Interviewer: The target is a glutaredoxin-like protein from leotiomyceta.

Target sequence: MFVPTARLLQRVSRITLFTRQGCSLCENAKGVLSNVWDKRPFEYTEIDVMAPGQQRWKDVYEFDTPVIHVEKKPAKESQETTTAARKLMHRFKEEQVEALMDEAEKDPTEESRNGV

Starting minibinder: GSEEEMRELIEEAYELALRYMRGEGYEEVRLVMEKLLRSPEFRRQMKEFVRENYGENEEYRDFLESPDTGDDYMDFALRFPEVFREFLERLLQ

The predicted pose of the binder on its target:
């Protein structure tokens, strides 16, 4: 398989999926994200909100999974997502995810914002 | 104590559900629901109410058959706020 151009396959967005075991809506969301990724690759991370060490996410999303954060790929790989990110909850479609990716791509980079 | 706190939360949820049905206060109803859903008894009562009164409604089958994880309860309340409000009214009687 050959990539048409490097620009078309560049991962410009990061999507974080907040999930938990026994969540059928979460499985539907993974299907939606898989379809989007096939068209527009993004950096993808999952967080199990019930896992040890994830109390801050459990406190805000335990009963709302699936939740996705859609962000412009951060300049620093270690930069953690926050509740300020653009998000979709519960039920969402490919078109909604792509719309948020379009909006996120317009954001300034972390490097540009800090100025240092 | 905790009975009084639970009743106050239910009363708050009822008022917020009314606003939500008018297209307002999505975040507010979601947040009060998070507090209520921490109670396993509240979750059991909600599913039992829907089963007893709407058990033959195929629209609600996924909710009625779902595991008791809590995430399907929020989805149900937001999709069917009139039924959720009826449940809250029952609890307040």
């Amino acid at each position: 398989m050959f990539v048409p151009t490097a620009r078309l396959l560049q991962r410009v967005s990061r999507i974080t999926l907040f999930t938990r075991q026994g969540c059928s809506l979460c499985e539907n969301a993974k299907g939606v994200l898989s379809n989007v990724w096939d068209k527009r690759p993004f950096e993808y991370t999952e967080i199990d909100v019930m896992a040890p060490g994830q109390q801050r996410w459990k406190d805000v999303y335990e009963f709302d999974t699936p939740v996705i954060h859609v962000e412009k790929k951060p300049a620093k790989e270690s930069q953690e997502t926050t509740t300020a990110a653009r998000k979709l909850m519960h039920r969402f479609k490919e078109e909604q995810v792509e719309a948020l990716m379009d909006e996120a791509e317009k954001d300034p980079t972390e490097e540009s914002r800090n100025g240092v | 104590g905790s009975e009084e706190e639970m009743r106050e939360l239910i009363e708050e949820a009822y008022e917020l559900a009314l606003r939500y049905m008018r297209g307002e206060g999505y975040e507010e109803v979601r947040l009060v629901m998070e507090k209520l859903l921490r109670s396993p008894e509240f979750r059991r009562q909600m599913k039992e109410f829907v089963r007893e009164n709407y058990g033959e409604n195929e629209e609600y089958r996924d909710f009625l058959e779902s595991p008791d994880t809590g995430d399907d309860y929020m989805d149900f309340a937001l999709r069917f706020p009139e039924v959720f409000r009826e449940f809250l009214e029952r609890l307040l009687q």

Designer: All the structures and binding effects here come from computation, and none from measurement.

Interviewer: Asp75, in the binder's fifth helix, rests against target Leu25 and forms a salt bridge with target Arg91. Would threonine in its place mature affinity?

Designer: No, it is predicted to erode affinity. The mutant has no reliable bound arrangement, probably because neutral threonine cannot keep the salt bridge. The starting design remains our template, the best so far and the basis for each new mutant.

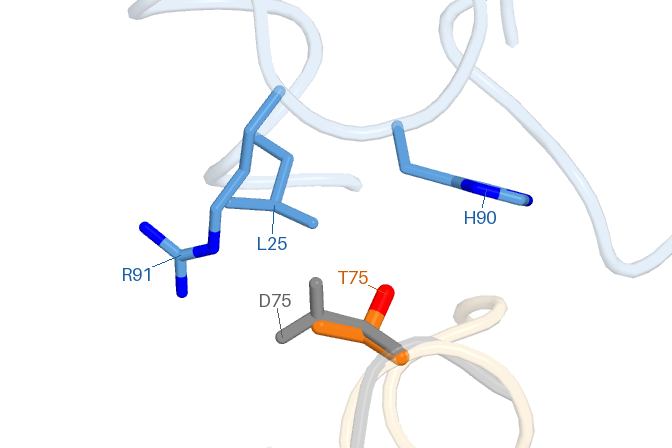
Threonine (orange) in place of binder Asp75 (gray), with target Leu25, His90 and Arg91 in blue. The close-ups each come from a single predicted structure, whose polar contacts are dashed; some don't hold up in repeat predictions, and the text doesn't count them.

Interviewer: Arg30, in the binder's second helix, lies against target Asp64 and Met89 and pairs with the aspartate's charge. Does lysine in its place enhance affinity?

Designer: No, predicted affinity is comparable, so arginine stays. Lysine keeps the salt bridge but gives up the packing, while binder Asp71 gains contact with target Phe63 and a hydrogen bond to target Thr65. The positive charge may be what matters most.

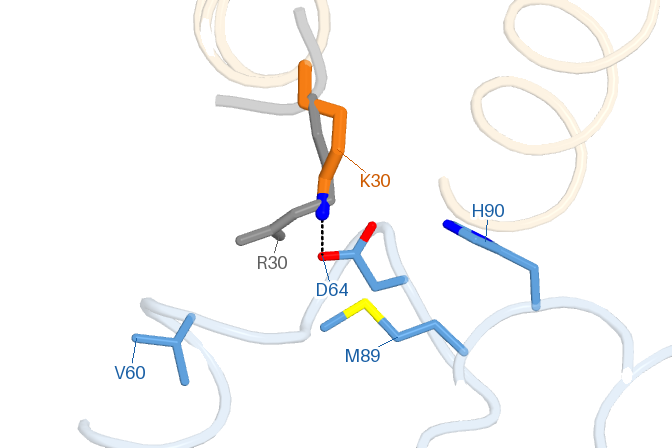
Lysine in place of binder Arg30, with target Val60, Asp64, Met89 and His90.

Interviewer: Back to the binder's partner for target Leu25 and Arg91. Does tyrosine in place of Asp75 make a poorer binder?

Designer: Yes, it is predicted to be poorer, and its placement is uncertain. Tyrosine and threonine differ greatly in size but both remove the negative charge, which suggests that target Arg91 favors an acidic partner here.

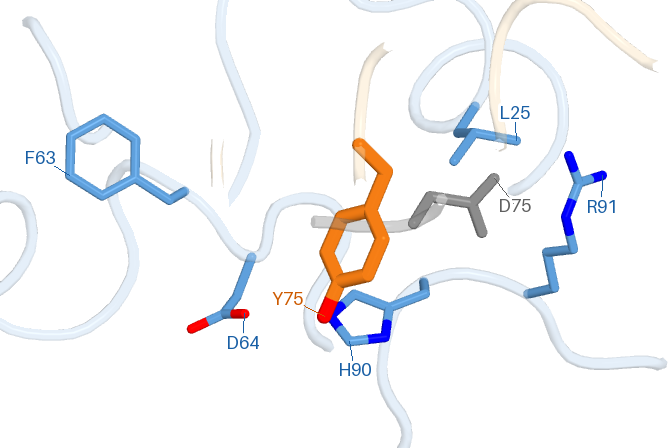
Tyrosine in place of binder Asp75, with target Leu25, Phe63, His90 and Arg91.

Interviewer: Gly70, in a binder loop, only grazes target Phe63. Does leucine in its place lose or gain affinity?

Designer: It loses predicted affinity, and no dependable complex emerges. The loop may need glycine's flexibility or small size, though so light a contact cannot settle that.

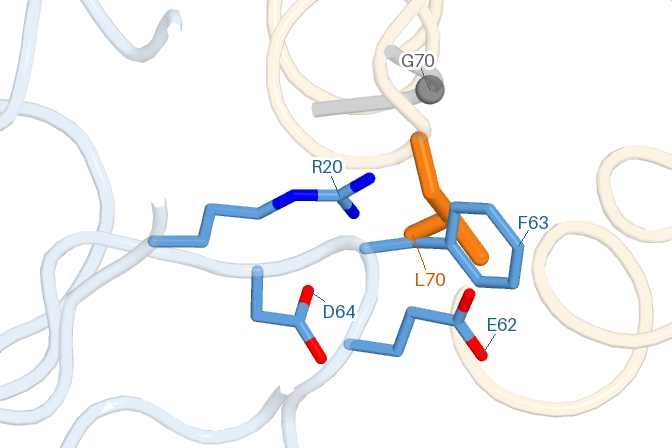
Leucine in place of binder Gly70, with target Arg20, Glu62, Phe63 and Asp64.

Interviewer: Arg79, in the binder's fifth helix, leans on target Arg91 although both are positive. Is the mutant with glutamate there predicted to be the better binder?

Designer: No, it is predicted worse, with no clear docking position. Opposite charges ought to attract, so perhaps arginine's packing is worth more than the repulsion costs.

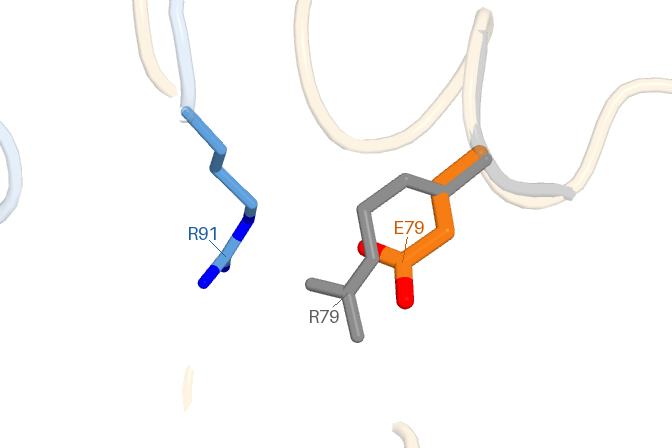
Glutamate in place of binder Arg79, with target Arg91.

Interviewer: Binder loop residue Asp71 sits against target Cys23. Give me a call on glutamate in its place: keep, cut or indifferent?

Designer: Cut; modelled binding worsens, and the bound arrangement becomes doubtful. The charge is unchanged, so the extra length is the likely problem.

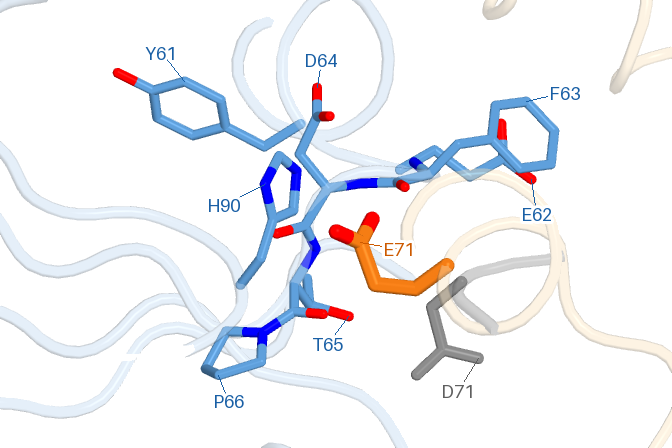
Glutamate in place of binder Asp71, with target Phe63, Asp64, Thr65 and Pro66.

Interviewer: Would phenylalanine in place of that same Asp71, next to target Cys23, mature affinity?

Designer: No, computed affinity erodes, again without a trustworthy placement. Taken with glutamate, this suggests a snug site suited to a short polar side chain.

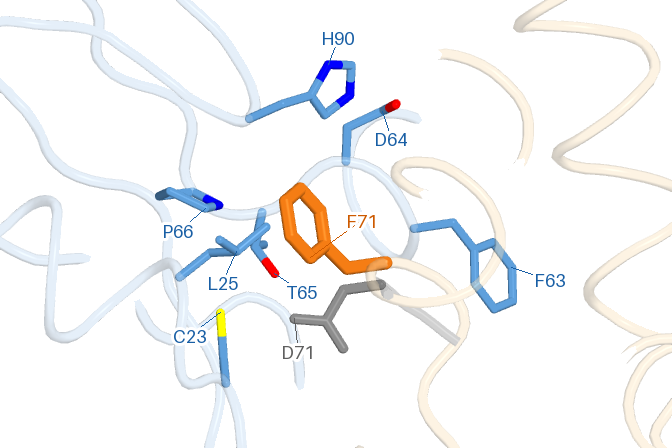
Phenylalanine in place of binder Asp71, with target Cys23, Leu25, Phe63 and Thr65.

Interviewer: Met74, in the binder's fifth helix, touches target Phe63 and His90. Does glutamine in its place enhance affinity over the template?

Designer: No, predicted affinity is diminished, and the complex is poorly defined. Glutamine is similar in length, but its polar amide probably suits those rings less than methionine's hydrophobic tip does.

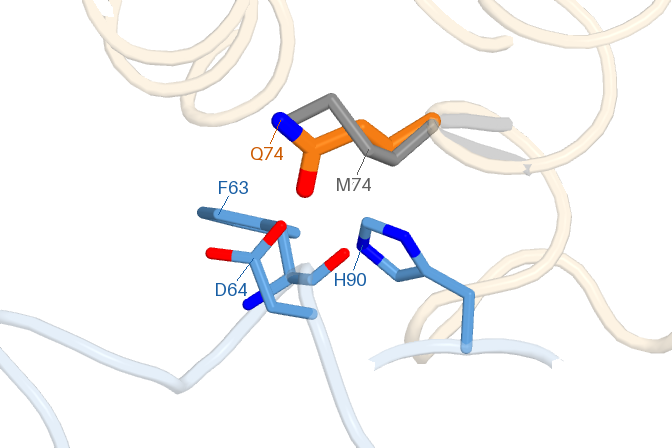
Glutamine in place of binder Met74, with target Phe63, Asp64 and His90.

Interviewer: Does glutamine in place of binder Arg30, the contact for target Asp64 and Met89, make a poorer binder?

Designer: Yes, a poorer one in the prediction, with no settled position on the target. Lysine holds level here and neutral glutamine does not, which points to the salt bridge with target Asp64.

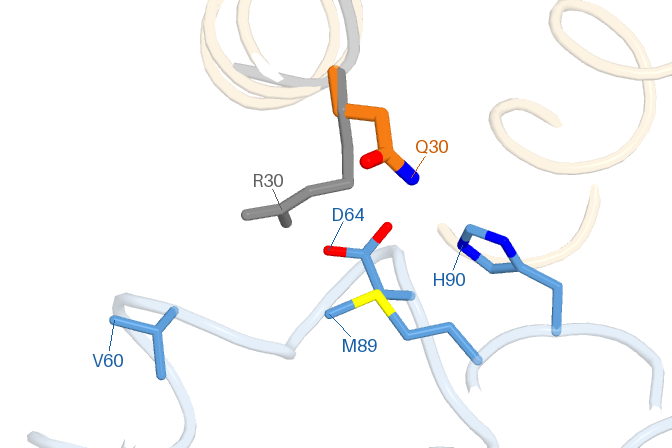
Glutamine in place of binder Arg30, with target Val60, Asp64, Met89 and His90.

Interviewer: Glu34, in the binder's second helix, touches target Phe63 and lies near target Asp64. Does arginine in its place lose or gain affinity?

Designer: It gains a great deal of predicted affinity. Arg34 settles against target Val60, and binder Asp71 picks up contact with target Phe63. The likely reason is that a repelled negative charge gives way to a positive one beside an acidic stretch of the target. This mutant becomes the template.

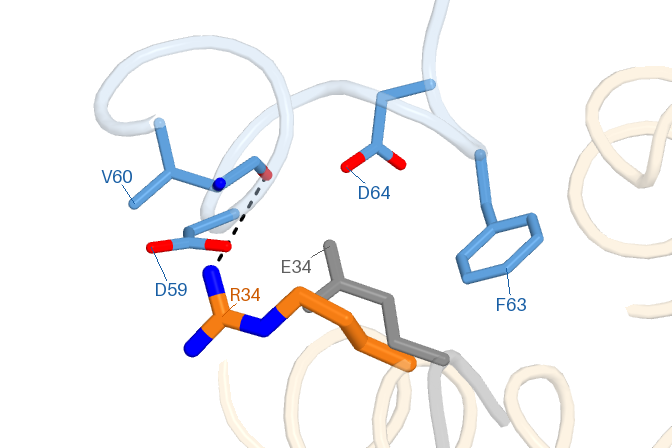
Arginine in place of binder Glu34, with target Asp59, Val60, Phe63 and Asp64.

Interviewer: Along the same helix, binder Leu37 presses on target Phe63. Is valine in its place predicted to bind better?

Designer: No, it is predicted worse. Valine still reaches the ring, but binder Arg38 loses a hydrogen bond to the backbone of target Asp59. The shorter, beta-branched side chain may change how the helix sits.

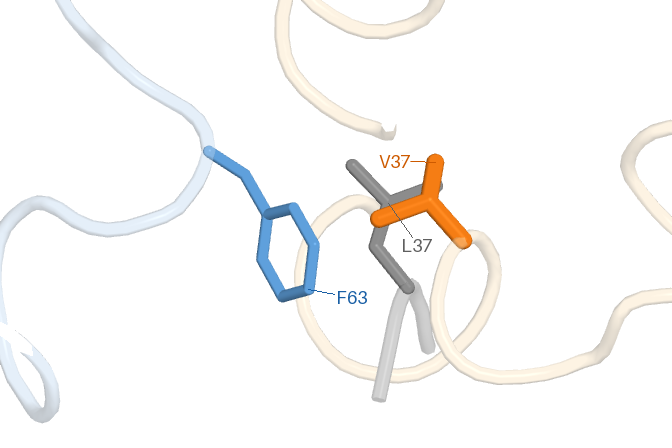
Valine in place of binder Leu37, with target Phe63.

Interviewer: Besides that bond to target Asp59, the template's Arg38 touches target Phe63. Phenylalanine in place of Arg38: keep, cut or indifferent?

Designer: Cut; predicted binding worsens sharply. The new ring meets target Phe63, but binder Asp71 and Met74 both lose contact with that residue. Binder Arg34 takes over the bond to target Asp59, and binder Thr69 gains packing against target Arg20. Those gains apparently cannot make up for the disturbance.

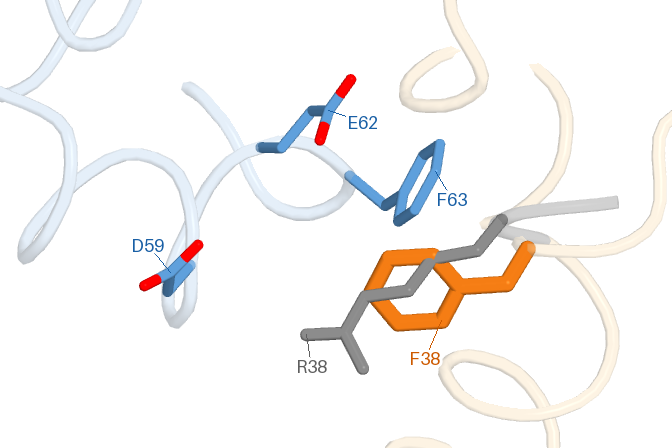
Phenylalanine in place of binder Arg38, with target Asp59, Glu62 and Phe63.

Interviewer: With Arg34 in the template, binder Arg79 still lies against target Arg91. Would glutamate in place of Arg79 mature affinity in this setting?

Designer: No, it erodes predicted affinity, even though Glu79 now forms a salt bridge with target Arg91. The packing is gone, and the new charge pair may be too little to replace it.

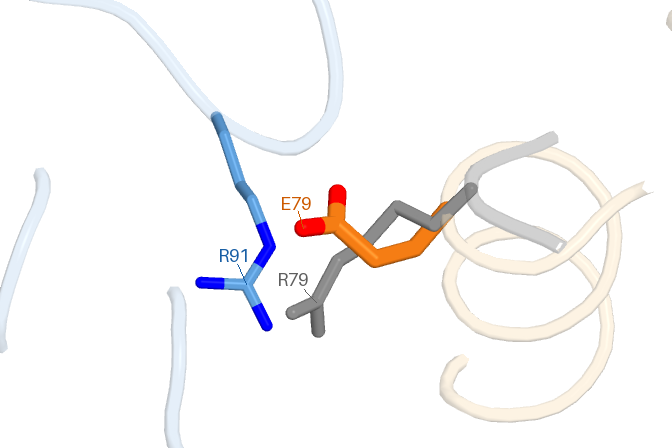
Glutamate in place of binder Arg79, with target Arg91.

Interviewer: Does tryptophan in place of binder Arg79, facing that same target arginine, enhance affinity?

Designer: No, expected affinity is greatly diminished, and the mutant has no convincing bound position. Bulk alone seems insufficient. Arginine's long, flexible side chain may fit here in a way that neither glutamate nor a rigid ring can.

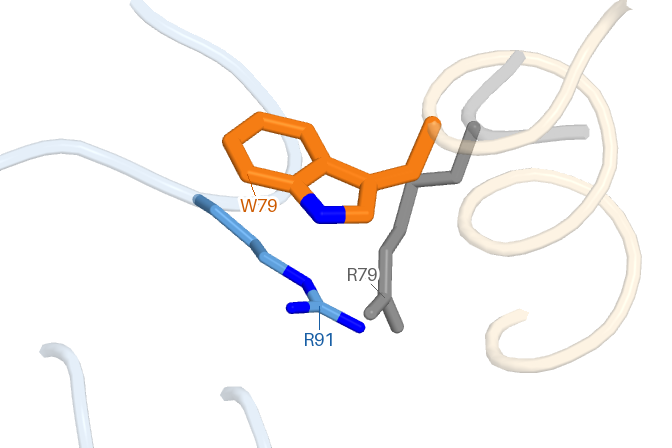
Tryptophan in place of binder Arg79, with target Arg91.

Interviewer: Asp72, in the binder's fifth helix, just brushes target Leu25. Does leucine in its place make a poorer binder?

Designer: No, it is predicted to be a better one. Leu72 nestles against target Leu25, although binder Asp71 loses its contact with target Phe63. A hydrophobic neighbor probably suits the target's leucine more than a charged one does. Leu72 joins Arg34 in the template.

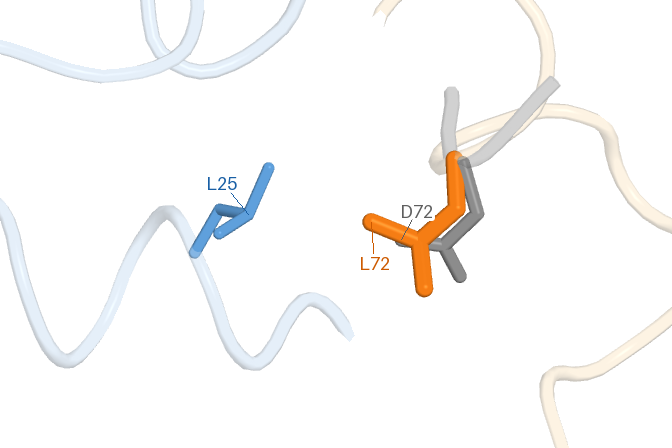
Leucine in place of binder Asp72, with target Leu25.

Interviewer: Does lysine in place of binder Leu37, which rests on target Phe63, lose or gain affinity?

Designer: It loses heavily in predicted affinity. The binder docks differently, and Lys37 finds no consistent partner on the target. Together with valine, this suggests that the position needs both leucine's hydrophobic character and its shape.

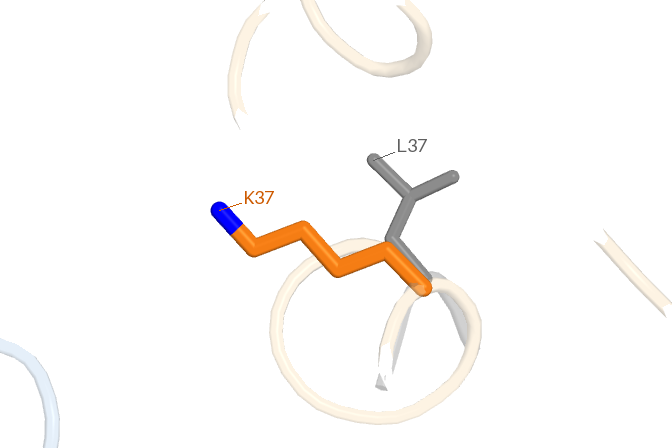
Close-up of lysine in place of binder Leu37.

Interviewer: Binder loop residue Thr69 hydrogen-bonds through its backbone to target Arg20. Is the mutant with aspartate there predicted to be the better binder?

Designer: Yes, it is predicted better and becomes the template. The backbone bond persists. Binder Asp71 gains hydrogen bonds to the backbones of target Gly22 and Ser24 and regains contact with target Phe63, while binder Asp75 slips off target Leu25. Aspartate may help seat the loop, and its charge may suit the nearby target arginine, though no salt bridge appears there.

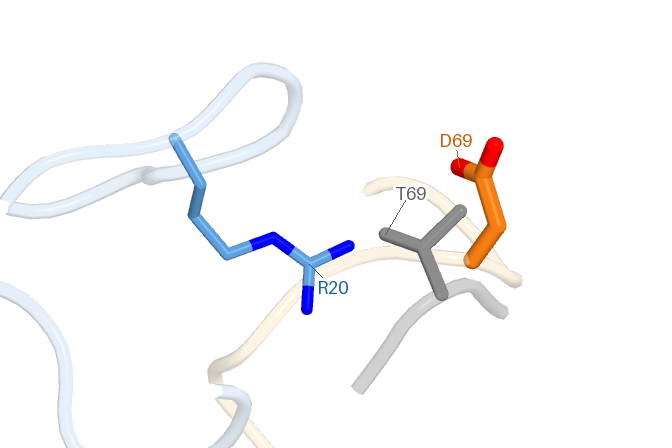
Aspartate in place of binder Thr69, with target Arg20.

Interviewer: Which design ranks highest overall?

Designer: The one with arginine in place of Glu34, aspartate in place of Thr69 and leucine in place of Asp72. It is predicted to bind far better than the start, and its interface is modelled with confidence.

Its sequence: GSEEEMRELIEEAYELALRYMRGEGYEEVRLVMRKLLRSPEFRRQMKEFVRENYGENEEYRDFLESPDDGDLYMDFALRFPEVFREFLERLLQ

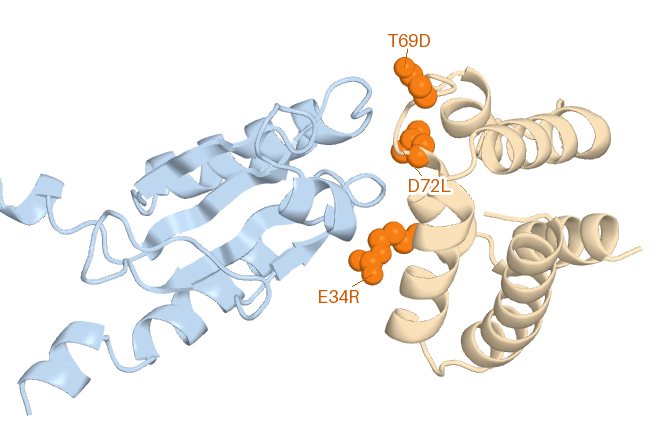
The whole final complex, with the target pale blue, the binder pale orange and the side chains that differ from the start as orange spheres.

Interviewer: What does this target want from a binder?

Designer: The predictions favor positive side chains on the binder's second helix, facing the target's acidic stretch. Position 30 takes arginine or lysine to pair with target Asp64, while arginines at 34 and 38 hydrogen-bond to the backbones of target Val60 and Asp59. Between them, binder Leu37 covers target Phe63.

In the binder's loop, they favor aspartate at 69, glycine at 70 and aspartate at 71, which fits against target Cys23 and bonds to target Gly22, Ser24 and Thr65. On the fifth helix, they favor leucine at 72 for target Leu25, with aspartate at 75 and arginine at 79 for target Arg91. Methionine is preferred to glutamine at binder position 74, although it is not among the final contacts.

The changes to avoid in the binder, on these predictions, are an acid at 34, lost charge at 30 or 75, a shorter or charged residue at 37, larger residues at 70 or 71, and aromatic rings at 38 or 79. Glutamate at 79 is also disfavored, even when it forms a salt bridge.